Design review of an antibody Fv against a TIGR03067 domain

The site on this target, a TIGR03067 domain-containing protein from Longimicrobium, posed a problem of mixed chemistry. Valine and methionine side chains lay among acidic residues on its strands, beside a glycine-rich loop that offered little but backbone. Covering nonpolar surface is generally favorable, whereas stripping water from a carboxylate or a peptide group is costly unless a new partner replaces it.

The target sequence was: MPDRASAMLRALAGNWRLDPARPELEAVFGDVALTITPGGEVLYAMRDGSAAVELHAVVVIENGRAWMDAGGGEMSPLVLTDDGFLLMDEGEAQAAFVRAR

The starting Fv was: VH: DVQLVESGGGLVQPGGSRKLSCAASGFTFSRYAMHWVRQAPEKGLEWVAYIRPLRNEKYYADTVKGRFTISRDNPKNTLFLQMTSLRSEDTAMYYCARLYIDLSRLIVGMDVWGAGTTVTVSS VL: DIQLTQSPASLAVSLGQRVTISCRASESLSEVLIILFQWYQQKPGQPPKLLIYAASNLYSGVPARFSGSGSGTDFSLNIHPVEEDDIAMYFCQQGSSNSATFGGGTKLEIK

This is the structural model for those sequences.
Amino acid sequence: MPDRASAMLRALAGNWRLDPARPELEAVFGDVALTITPGGEVLYAMRDGSAAVELHAVVVIENGRAWMDAGGGEMSPLVLTDDGFLLMDEGEAQAAFVRAR
Amino acid sequence: DVQLVESGGGLVQPGGSRKLSCAASGFTFSRYAMHWVRQAPEKGLEWVAYIRPLRNEKYYADTVKGRFTISRDNPKNTLFLQMTSLRSEDTAMYYCARLYIDLSRLIVGMDVWGAGTTVTVSS
Amino acid sequence: DIQLTQSPASLAVSLGQRVTISCRASESLSEVLIILFQWYQQKPGQPPKLLIYAASNLYSGVPARFSGSGSGTDFSLNIHPVEEDDIAMYFCQQGSSNSATFGGGTKLEIK
Repeated sequence: MPDRASAMLRALAGNWRLDPARPELEAVFGDVALTITPGGEVLYAMRDGSAAVELHAVVVIENGRAWMDAGGGEMSPLVLTDDGFLLMDEGEAQAAFVRAR
Repeated sequence: DVQLVESGGGLVQPGGSRKLSCAASGFTFSRYAMHWVRQAPEKGLEWVAYIRPLRNEKYYADTVKGRFTISRDNPKNTLFLQMTSLRSEDTAMYYCARLYIDLSRLIVGMDVWGAGTTVTVSS
Repeated sequence: DIQLTQSPASLAVSLGQRVTISCRASESLSEVLIILFQWYQQKPGQPPKLLIYAASNLYSGVPARFSGSGSGTDFSLNIHPVEEDDIAMYFCQQGSSNSATFGGGTKLEIK
């Protein structure tokens, strides 16, 4: 596989929202959406009605694993599950995202 | 010990140039966004510039756009501020600060600051 | 751009008294924008230190006599009881993850 990191970034690319089947996640993370580019740029949007605050992050691929680097400390592991969930570990909490349409 | 140490300040004439450095130790520098913040004598804090940890995306206050350039050398754990076209109103203590973020606790803030380096712009 | 106006610019109080420092935002802050609202303490001759994050939460190592509150346009830092170690400038801050806006600062002195 000549460019595994690029393939992993392409698999992560897209628009993501917290899994609506798990409403308890919003209590922990807020109303969060992610936009991930094929180049690994991340827009982490925290929303409150029509207002939004955006954090700029990047995806880091290291040793065949993906991480979200928000630019403020430890990176958060990212796992894309076979059934299409994007899992993000943040401390002792885990966010689960589904693709947004 | 987490530490930031600024250097490169001093006296400079109007229109001159100066490059500040910030040496980081005690943490994984390449994982932290960094800010420059300045404080004129007997005045408040003024944000100057920001740079991402791994990508060189940079943001500047309107008061310094086009004159100042923030940069970083991650292998050397060093942050820079290249200042050009200096004016008397740029006279200040210049601090580097790291940005700390913990999304699950909703912490966002500049948690570690250096002691600062003084730039004096005077004829 | 959100502008922050602090008041008072300076004050002097006796040890053990309560201090309230106000910070007014130029427009109402939603609950999401409050996450990016902080207070900093700057003791004489020292760099700033993070004191309060998300308007009301104490950062690690900050004494319980500090508290923060507020919503909309009006935010406050409270110190009770005031101790000698609290002689400092205090700054509120609002911003995104890639920029910041500071209030003008409040100087606290002990009578």

Binder residues carry the prefix H: for the heavy chain or L: for the light chain and are numbered sequentially along each, while target residues have no prefix. All structures were predicted, and every change in binding was computed from them rather than measured. Each mutant was made from the best design so far, called the template, and compared with it.

The first mutant, H:Tyr32Leu/H:Arg55Tyr, was inferior to the starting Fv by the score. It removed an aromatic ring from CDR-H1 and traded a positive charge for a ring in CDR-H2. Neither design could be placed reliably on the target, so no contact accounted for the difference.

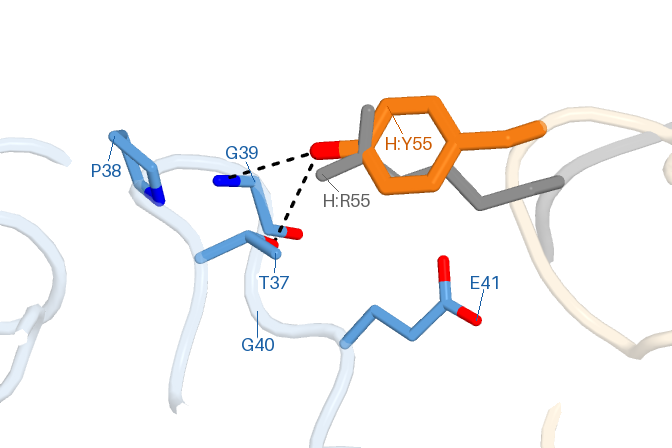
H:Arg55Tyr is shown with the old binder laid onto the new pose, the old side chain in gray, the new one in orange and target residues Thr37 to Glu41 in blue. Dashes in these pictures mark polar contacts in a single prediction; some don't hold up in repeat predictions, and the text doesn't count them.

With H:Ile101Tyr/L:Val32Trp, predicted binding was reduced. Two branched aliphatic residues, in CDR-H3 and CDR-L1, became larger aromatics. The added bulk left the binding mode as uncertain as before.

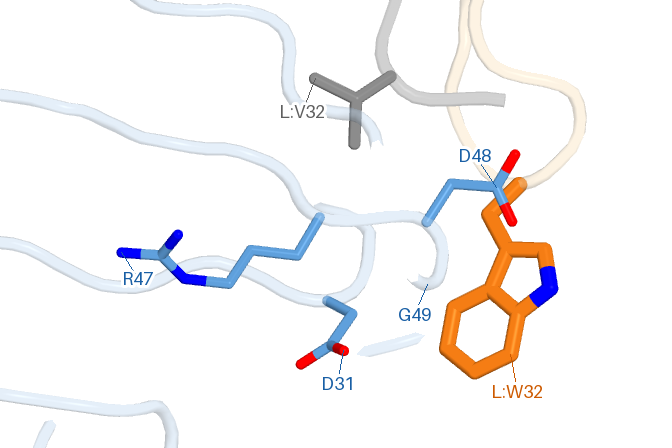
L:Val32Trp appears with target Asp31, Arg47, Asp48 and Gly49, the old binder overlaid on the new pose.

H:Arg31Lys/H:Tyr100Glu scored as inferior to the template. The CDR-H1 substitution kept its positive charge, while the CDR-H3 substitution replaced a ring with an acid. An extra carboxylate might suit an acidic target poorly, but there was no dependable structure to support that reading.

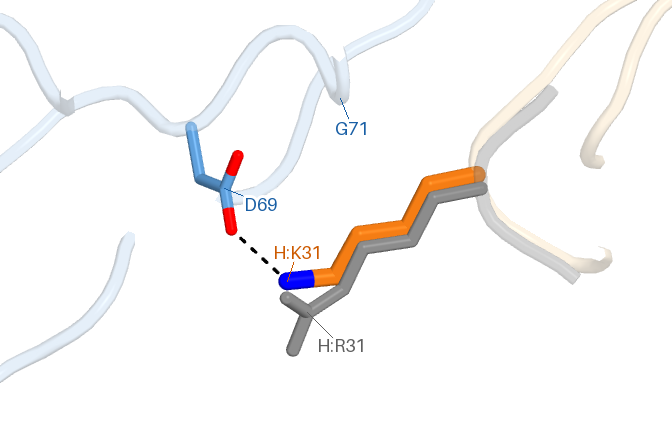
H:Arg31Lys is drawn with target Asp69 and Gly71, the old binder superposed on the new pose.

H:Ala33Tyr/H:Leu103Lys reduced predicted binding. It enlarged a small CDR-H1 residue and put a charge in place of a CDR-H3 leucine. The Fv still had no settled orientation, and the two effects could not be separated.

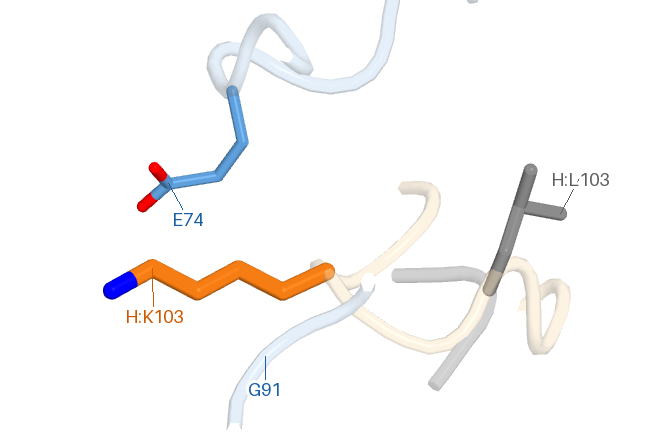
H:Leu103Lys is shown with target Glu74 and Gly91, the old binder laid onto the new pose.

The light-chain mutant L:Ser30Gly/L:Glu31Asp/L:Ser97Ala was inferior by the score. All three substitutions trimmed side chains, removing a hydroxyl each from CDR-L1 and CDR-L3 and shortening a CDR-L1 acid. The modelled complex was too uncertain to explain the result.

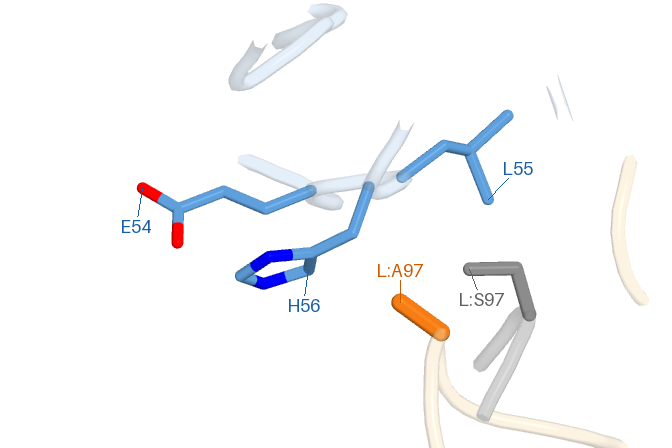
L:Ser97Ala appears with target Glu54, Leu55 and His56.

For H:Arg31Gln/H:Ser104Tyr, predicted binding was reduced. CDR-H1 lost a positive charge, and a small polar residue in CDR-H3 became a bulky ring. No trustworthy contacts emerged from which to infer a cause.

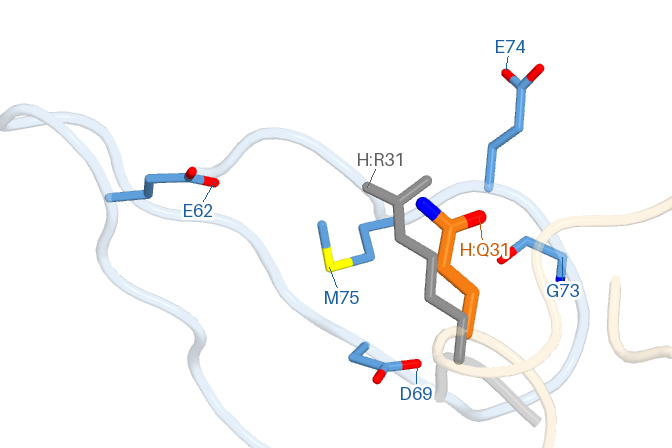
H:Arg31Gln is drawn with target Glu62, Asp69, Gly73, Glu74 and Met75.

L:Leu36Pro/L:Ser97Glu was inferior by the score, leaving the starting Fv as the template. Proline restricted the CDR-L1 backbone and removed an amide hydrogen, while glutamate added negative charge to CDR-L3. Either could have been unfavorable, but the placement remained unresolved.

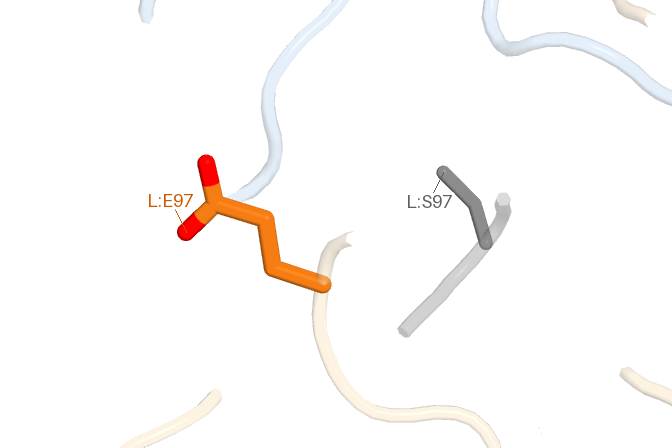
L:Ser97Glu is shown with the old binder overlaid on the new pose and no target residue near enough to draw.

The single substitution L:Ile35Lys improved predicted binding, and this mutant became the template. The Fv now took a defined position on the target, in which the new CDR-L1 lysine only grazed Gly30. So marginal a contact did not explain the gain. Replacing a hydrophobic side chain with a cation may have suited the target's overall negative charge or discouraged competing orientations.

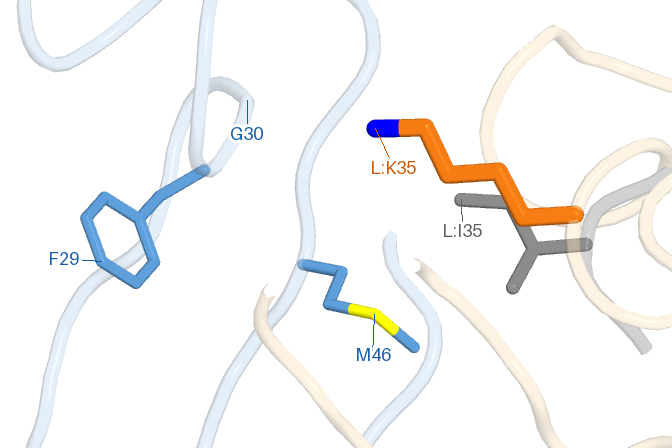
L:Ile35Lys appears with target Phe29, Gly30 and Met46.

H:Arg55Asn/H:Ile101Ser was far inferior to this template by the score. In CDR-H2, H:Arg55 had formed a salt bridge with Glu41 and rested against Val58. In CDR-H3, H:Ile101 had lain against Ala70 and Gly72, with a hydrogen bond between its backbone and that of Gly72. The mutant could no longer be placed with confidence. Asparagine lacks the charge and reach of arginine, and serine offers little nonpolar surface, so two anchors were plausibly weakened at once.

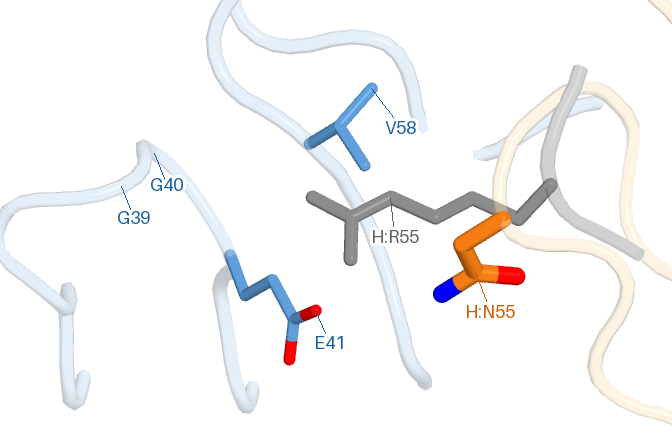
H:Arg55Asn is drawn with target Gly39, Gly40, Glu41 and Val58.

Predicted binding was reduced for H:Ile101Thr/L:Asn98Asp, and the defined pose was again lost. L:Asn98 in CDR-L3 had made no consistent contact, which pointed to H:Ile101 as the likelier cause. Threonine keeps the branching of isoleucine but is smaller and more polar, and probably covered Ala70 and Gly72 less well. A penalty from the added acid could not be excluded.

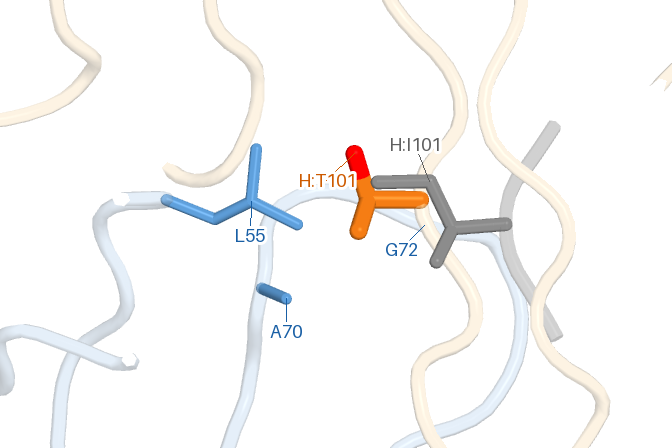
H:Ile101Thr is shown with target Leu55, Ala70 and Gly72.

H:Pro53Asn/H:Tyr59Lys greatly improved predicted binding, and both CDR-H2 substitutions were carried forward. H:Pro53 had simply leaned on Gly71, whereas asparagine made a hydrogen bond to Asp69. H:Tyr59 had only brushed His56, and the lysine found no lasting partner. Nearby, H:Leu54 gained packing against Val58, while H:Arg52 lost its packing against His56. Giving Asp69 a donor that proline cannot supply was the most direct explanation, although a more flexible loop or the added positive charge may have contributed.

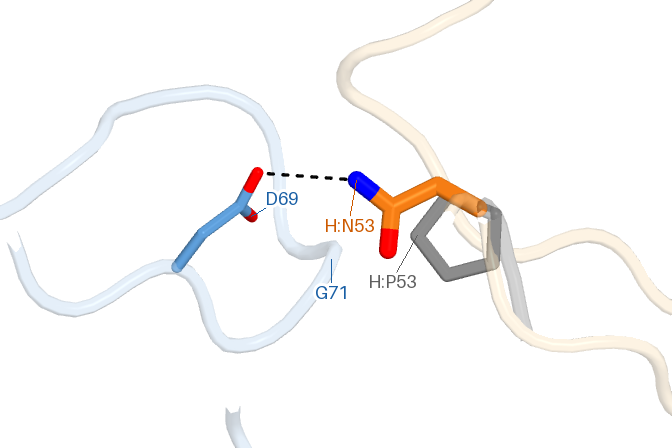
H:Pro53Asn appears with target Asp69 and Gly71.

H:Gly109Ile/L:Ser30Gly was superior by the score and became the template. L:Ser30 had made only glancing contact with Asp48 and Ala51, while the glycine formed a backbone hydrogen bond to Asp48, perhaps because it let CDR-L1 turn more freely. Neither residue at H:109 in CDR-H3 engaged the target steadily. Elsewhere, H:Leu106 settled against Met46 and H:Arg55 gained a hydrogen bond to the Val59 backbone, though H:Glu57 came close to the like charge of Glu41. L:Ser30Gly had also been part of an inferior mutant before any pose was established, so its value may have depended on context, or the isoleucine may have helped indirectly.

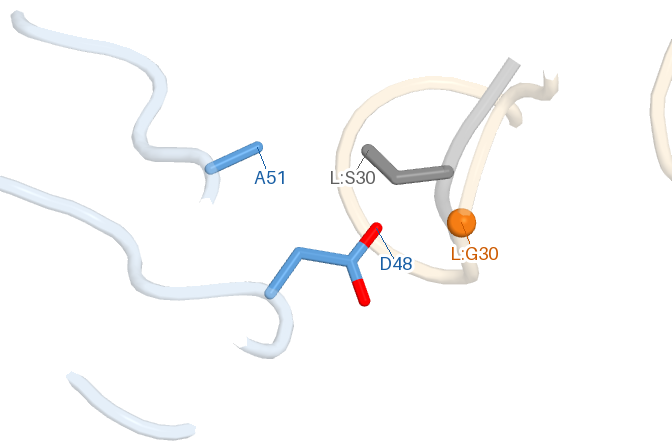
L:Ser30Gly is drawn with target Asp48 and Ala51.

With H:Arg55Phe/L:Val32Lys, predicted binding was reduced. Phenylalanine kept the contact with Val58 but could not replace the arginine's hydrogen bonds to the backbone of Gly39, Gly40 and Val59. L:Lys32 kept the packing and backbone hydrogen bond with Asp48, but gave up the valine's contacts with Met46 and Val53 to lie against Asp31 and form a salt bridge with Glu26. H:Leu54 also lost Val58. New packing of H:Arg52 on Ala57, H:Asn53 on Gly71 and L:Leu33 on Met46 apparently did not cover these losses, even with the added salt bridge.

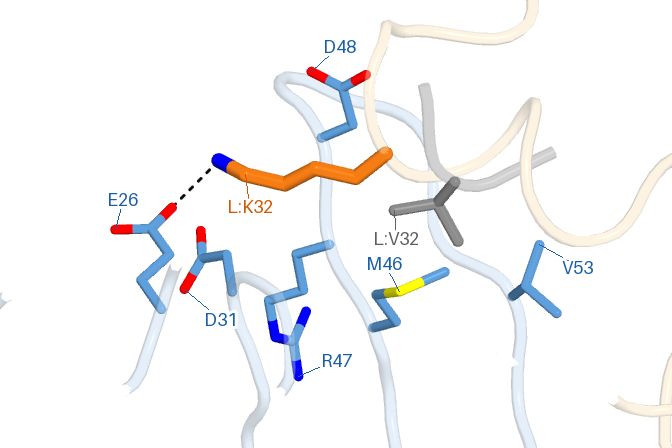
L:Val32Lys is shown with target Glu26, Asp31, Met46, Arg47, Asp48 and Val53.

H:Tyr32Phe/H:Glu57Phe/H:Asp102Glu improved predicted binding, and all three substitutions entered the template. H:Phe32 lay against Gly72 and Gly73 as the tyrosine had, suggesting that the hydroxyl was dispensable. H:Phe57 kept the contact with His56 while removing the acid near Glu41. In CDR-H3, H:Asp102 had sat close to Glu90, whereas the glutamate made no persistent contact.

Around these substitutions, H:Arg52 gained packing against His56 and a hydrogen bond to its backbone, and H:Asn53 came against Gly71. H:Leu103 and H:Ser104 lost their contacts with Glu90, including a backbone hydrogen bond from the leucine. Relief of two repulsions between acids was a reasonable explanation, but no substitution was tested alone.

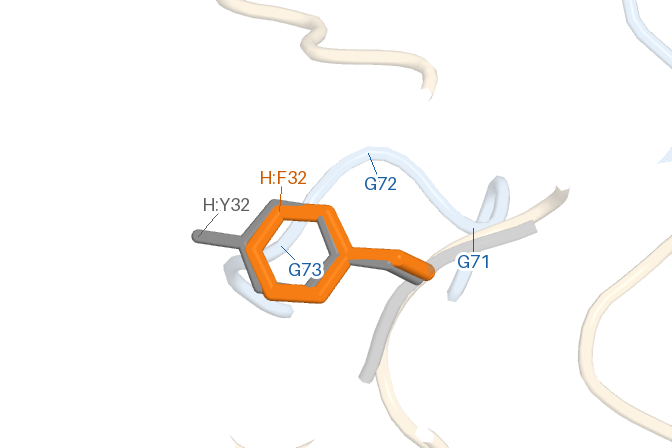
H:Tyr32Phe appears with target Gly71, Gly72 and Gly73.

L:Glu27Asp left predicted binding essentially unchanged and was not kept. Neither acid at this CDR-L1 position held a contact with the target, and the charge was conserved. H:Leu103 gained packing against Ala70, while the H:Arg52 packing on His56 and the hydrogen bonds from H:Arg55 to Gly39 and L:Gly30 to Asp48 dropped out, with no evident net effect.

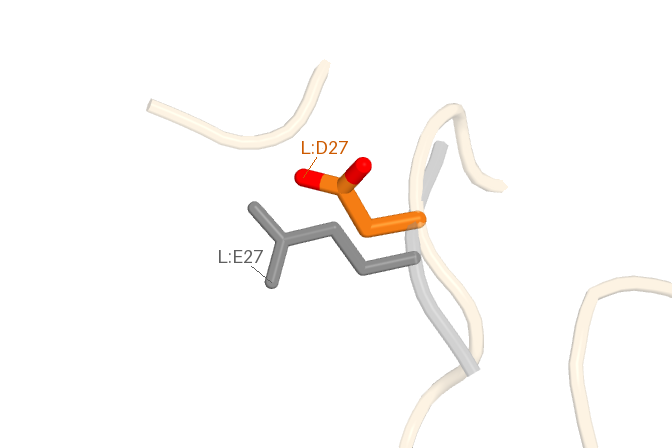
L:Glu27Asp is shown with no target residue close enough to draw.

L:Glu31Ser/L:Ile34Leu was about level with the template by the score, so the template stood. Serine at L:31 skimmed Asp48 as glutamate had, and leucine at L:34 just reached Asp48, where isoleucine had made no stable contact. L:Val32 gained a backbone hydrogen bond to Asp48, and H:Arg55 lost its bond to Gly40. Both CDR-L1 side chains seemed too peripheral for these substitutions to matter.

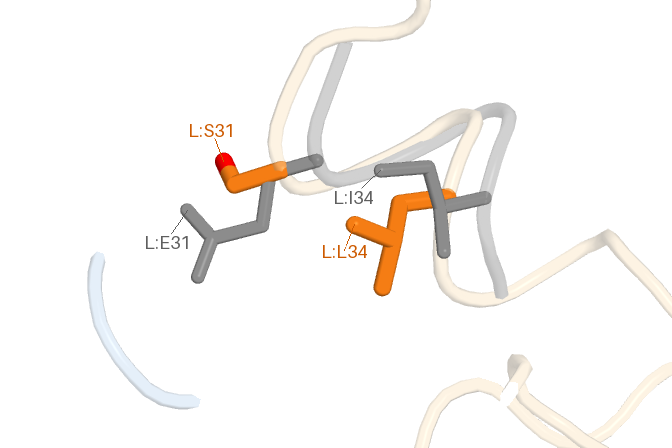
L:Glu31Ser/L:Ile34Leu is shown without target residues, none being near enough to draw.

The best design overall was the template reached with H:Tyr32Phe/H:Glu57Phe/H:Asp102Glu, which also carried L:Ile35Lys, H:Pro53Asn/H:Tyr59Lys and H:Gly109Ile/L:Ser30Gly. It was far superior to the starting Fv by the score, and its interface was predicted with confidence.

Its sequence was: VH: DVQLVESGGGLVQPGGSRKLSCAASGFTFSRFAMHWVRQAPEKGLEWVAYIRNLRNFKKYADTVKGRFTISRDNPKNTLFLQMTSLRSEDTAMYYCARLYIELSRLIVIMDVWGAGTTVTVSS VL: DIQLTQSPASLAVSLGQRVTISCRASESLGEVLIKLFQWYQQKPGQPPKLLIYAASNLYSGVPARFSGSGSGTDFSLNIHPVEEDDIAMYFCQQGSSNSATFGGGTKLEIK

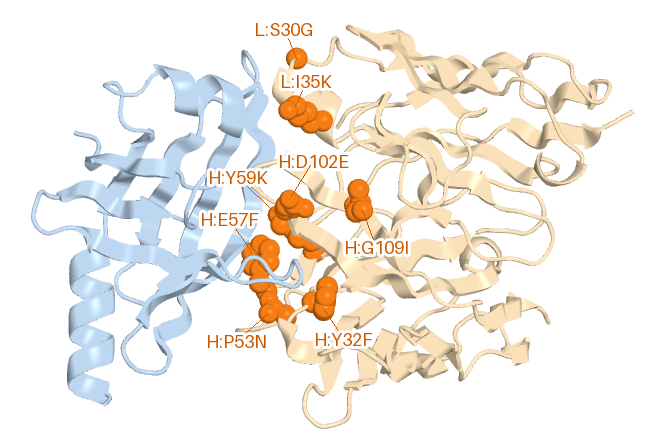
The whole final complex is shown with the target in pale blue, the binder in pale orange and the side chains that differ from the start as orange spheres.

The predictions favored a binder that met the glycine-rich loop with backbone hydrogen bonds and close packing. H:Ala33, H:Ile101 and H:Arg31 paired backbone to backbone with Gly71, Gly72 and Gly73, respectively, and H:Phe32 laid a ring against the loop. Along the strands, the favored CDR-H2 combined donors with nonpolar side chains: H:Asn53 bonded to Asp69, H:Arg52 formed a salt bridge with Glu41, H:Arg55 reached the backbone of Gly39, Gly40 and Val59, and H:Leu54 and H:Phe57 covered Val58 and His56.

Aliphatic residues covered most of the remaining nonpolar surface, with H:Leu103 on Tyr44 and Met88, H:Leu106 and L:Val32 on Met46, and L:Leu33 and L:Leu36 on Val53, while the small H:Ser104 fitted against Phe29 and Ala93. Asp48 was held by the backbone of L:Gly30 and L:Leu33. Lysine at L:35 was the only substitution shown to improve predicted binding by itself, despite making little contact.

The predictions disfavored every mutant that replaced H:Arg55, H:Ile101 or L:Val32, although each of those carried a second substitution. They also appeared to disfavor acids close to Glu41 or Glu90, and the exchange of established hydrogen bonds and nonpolar packing for a new salt bridge.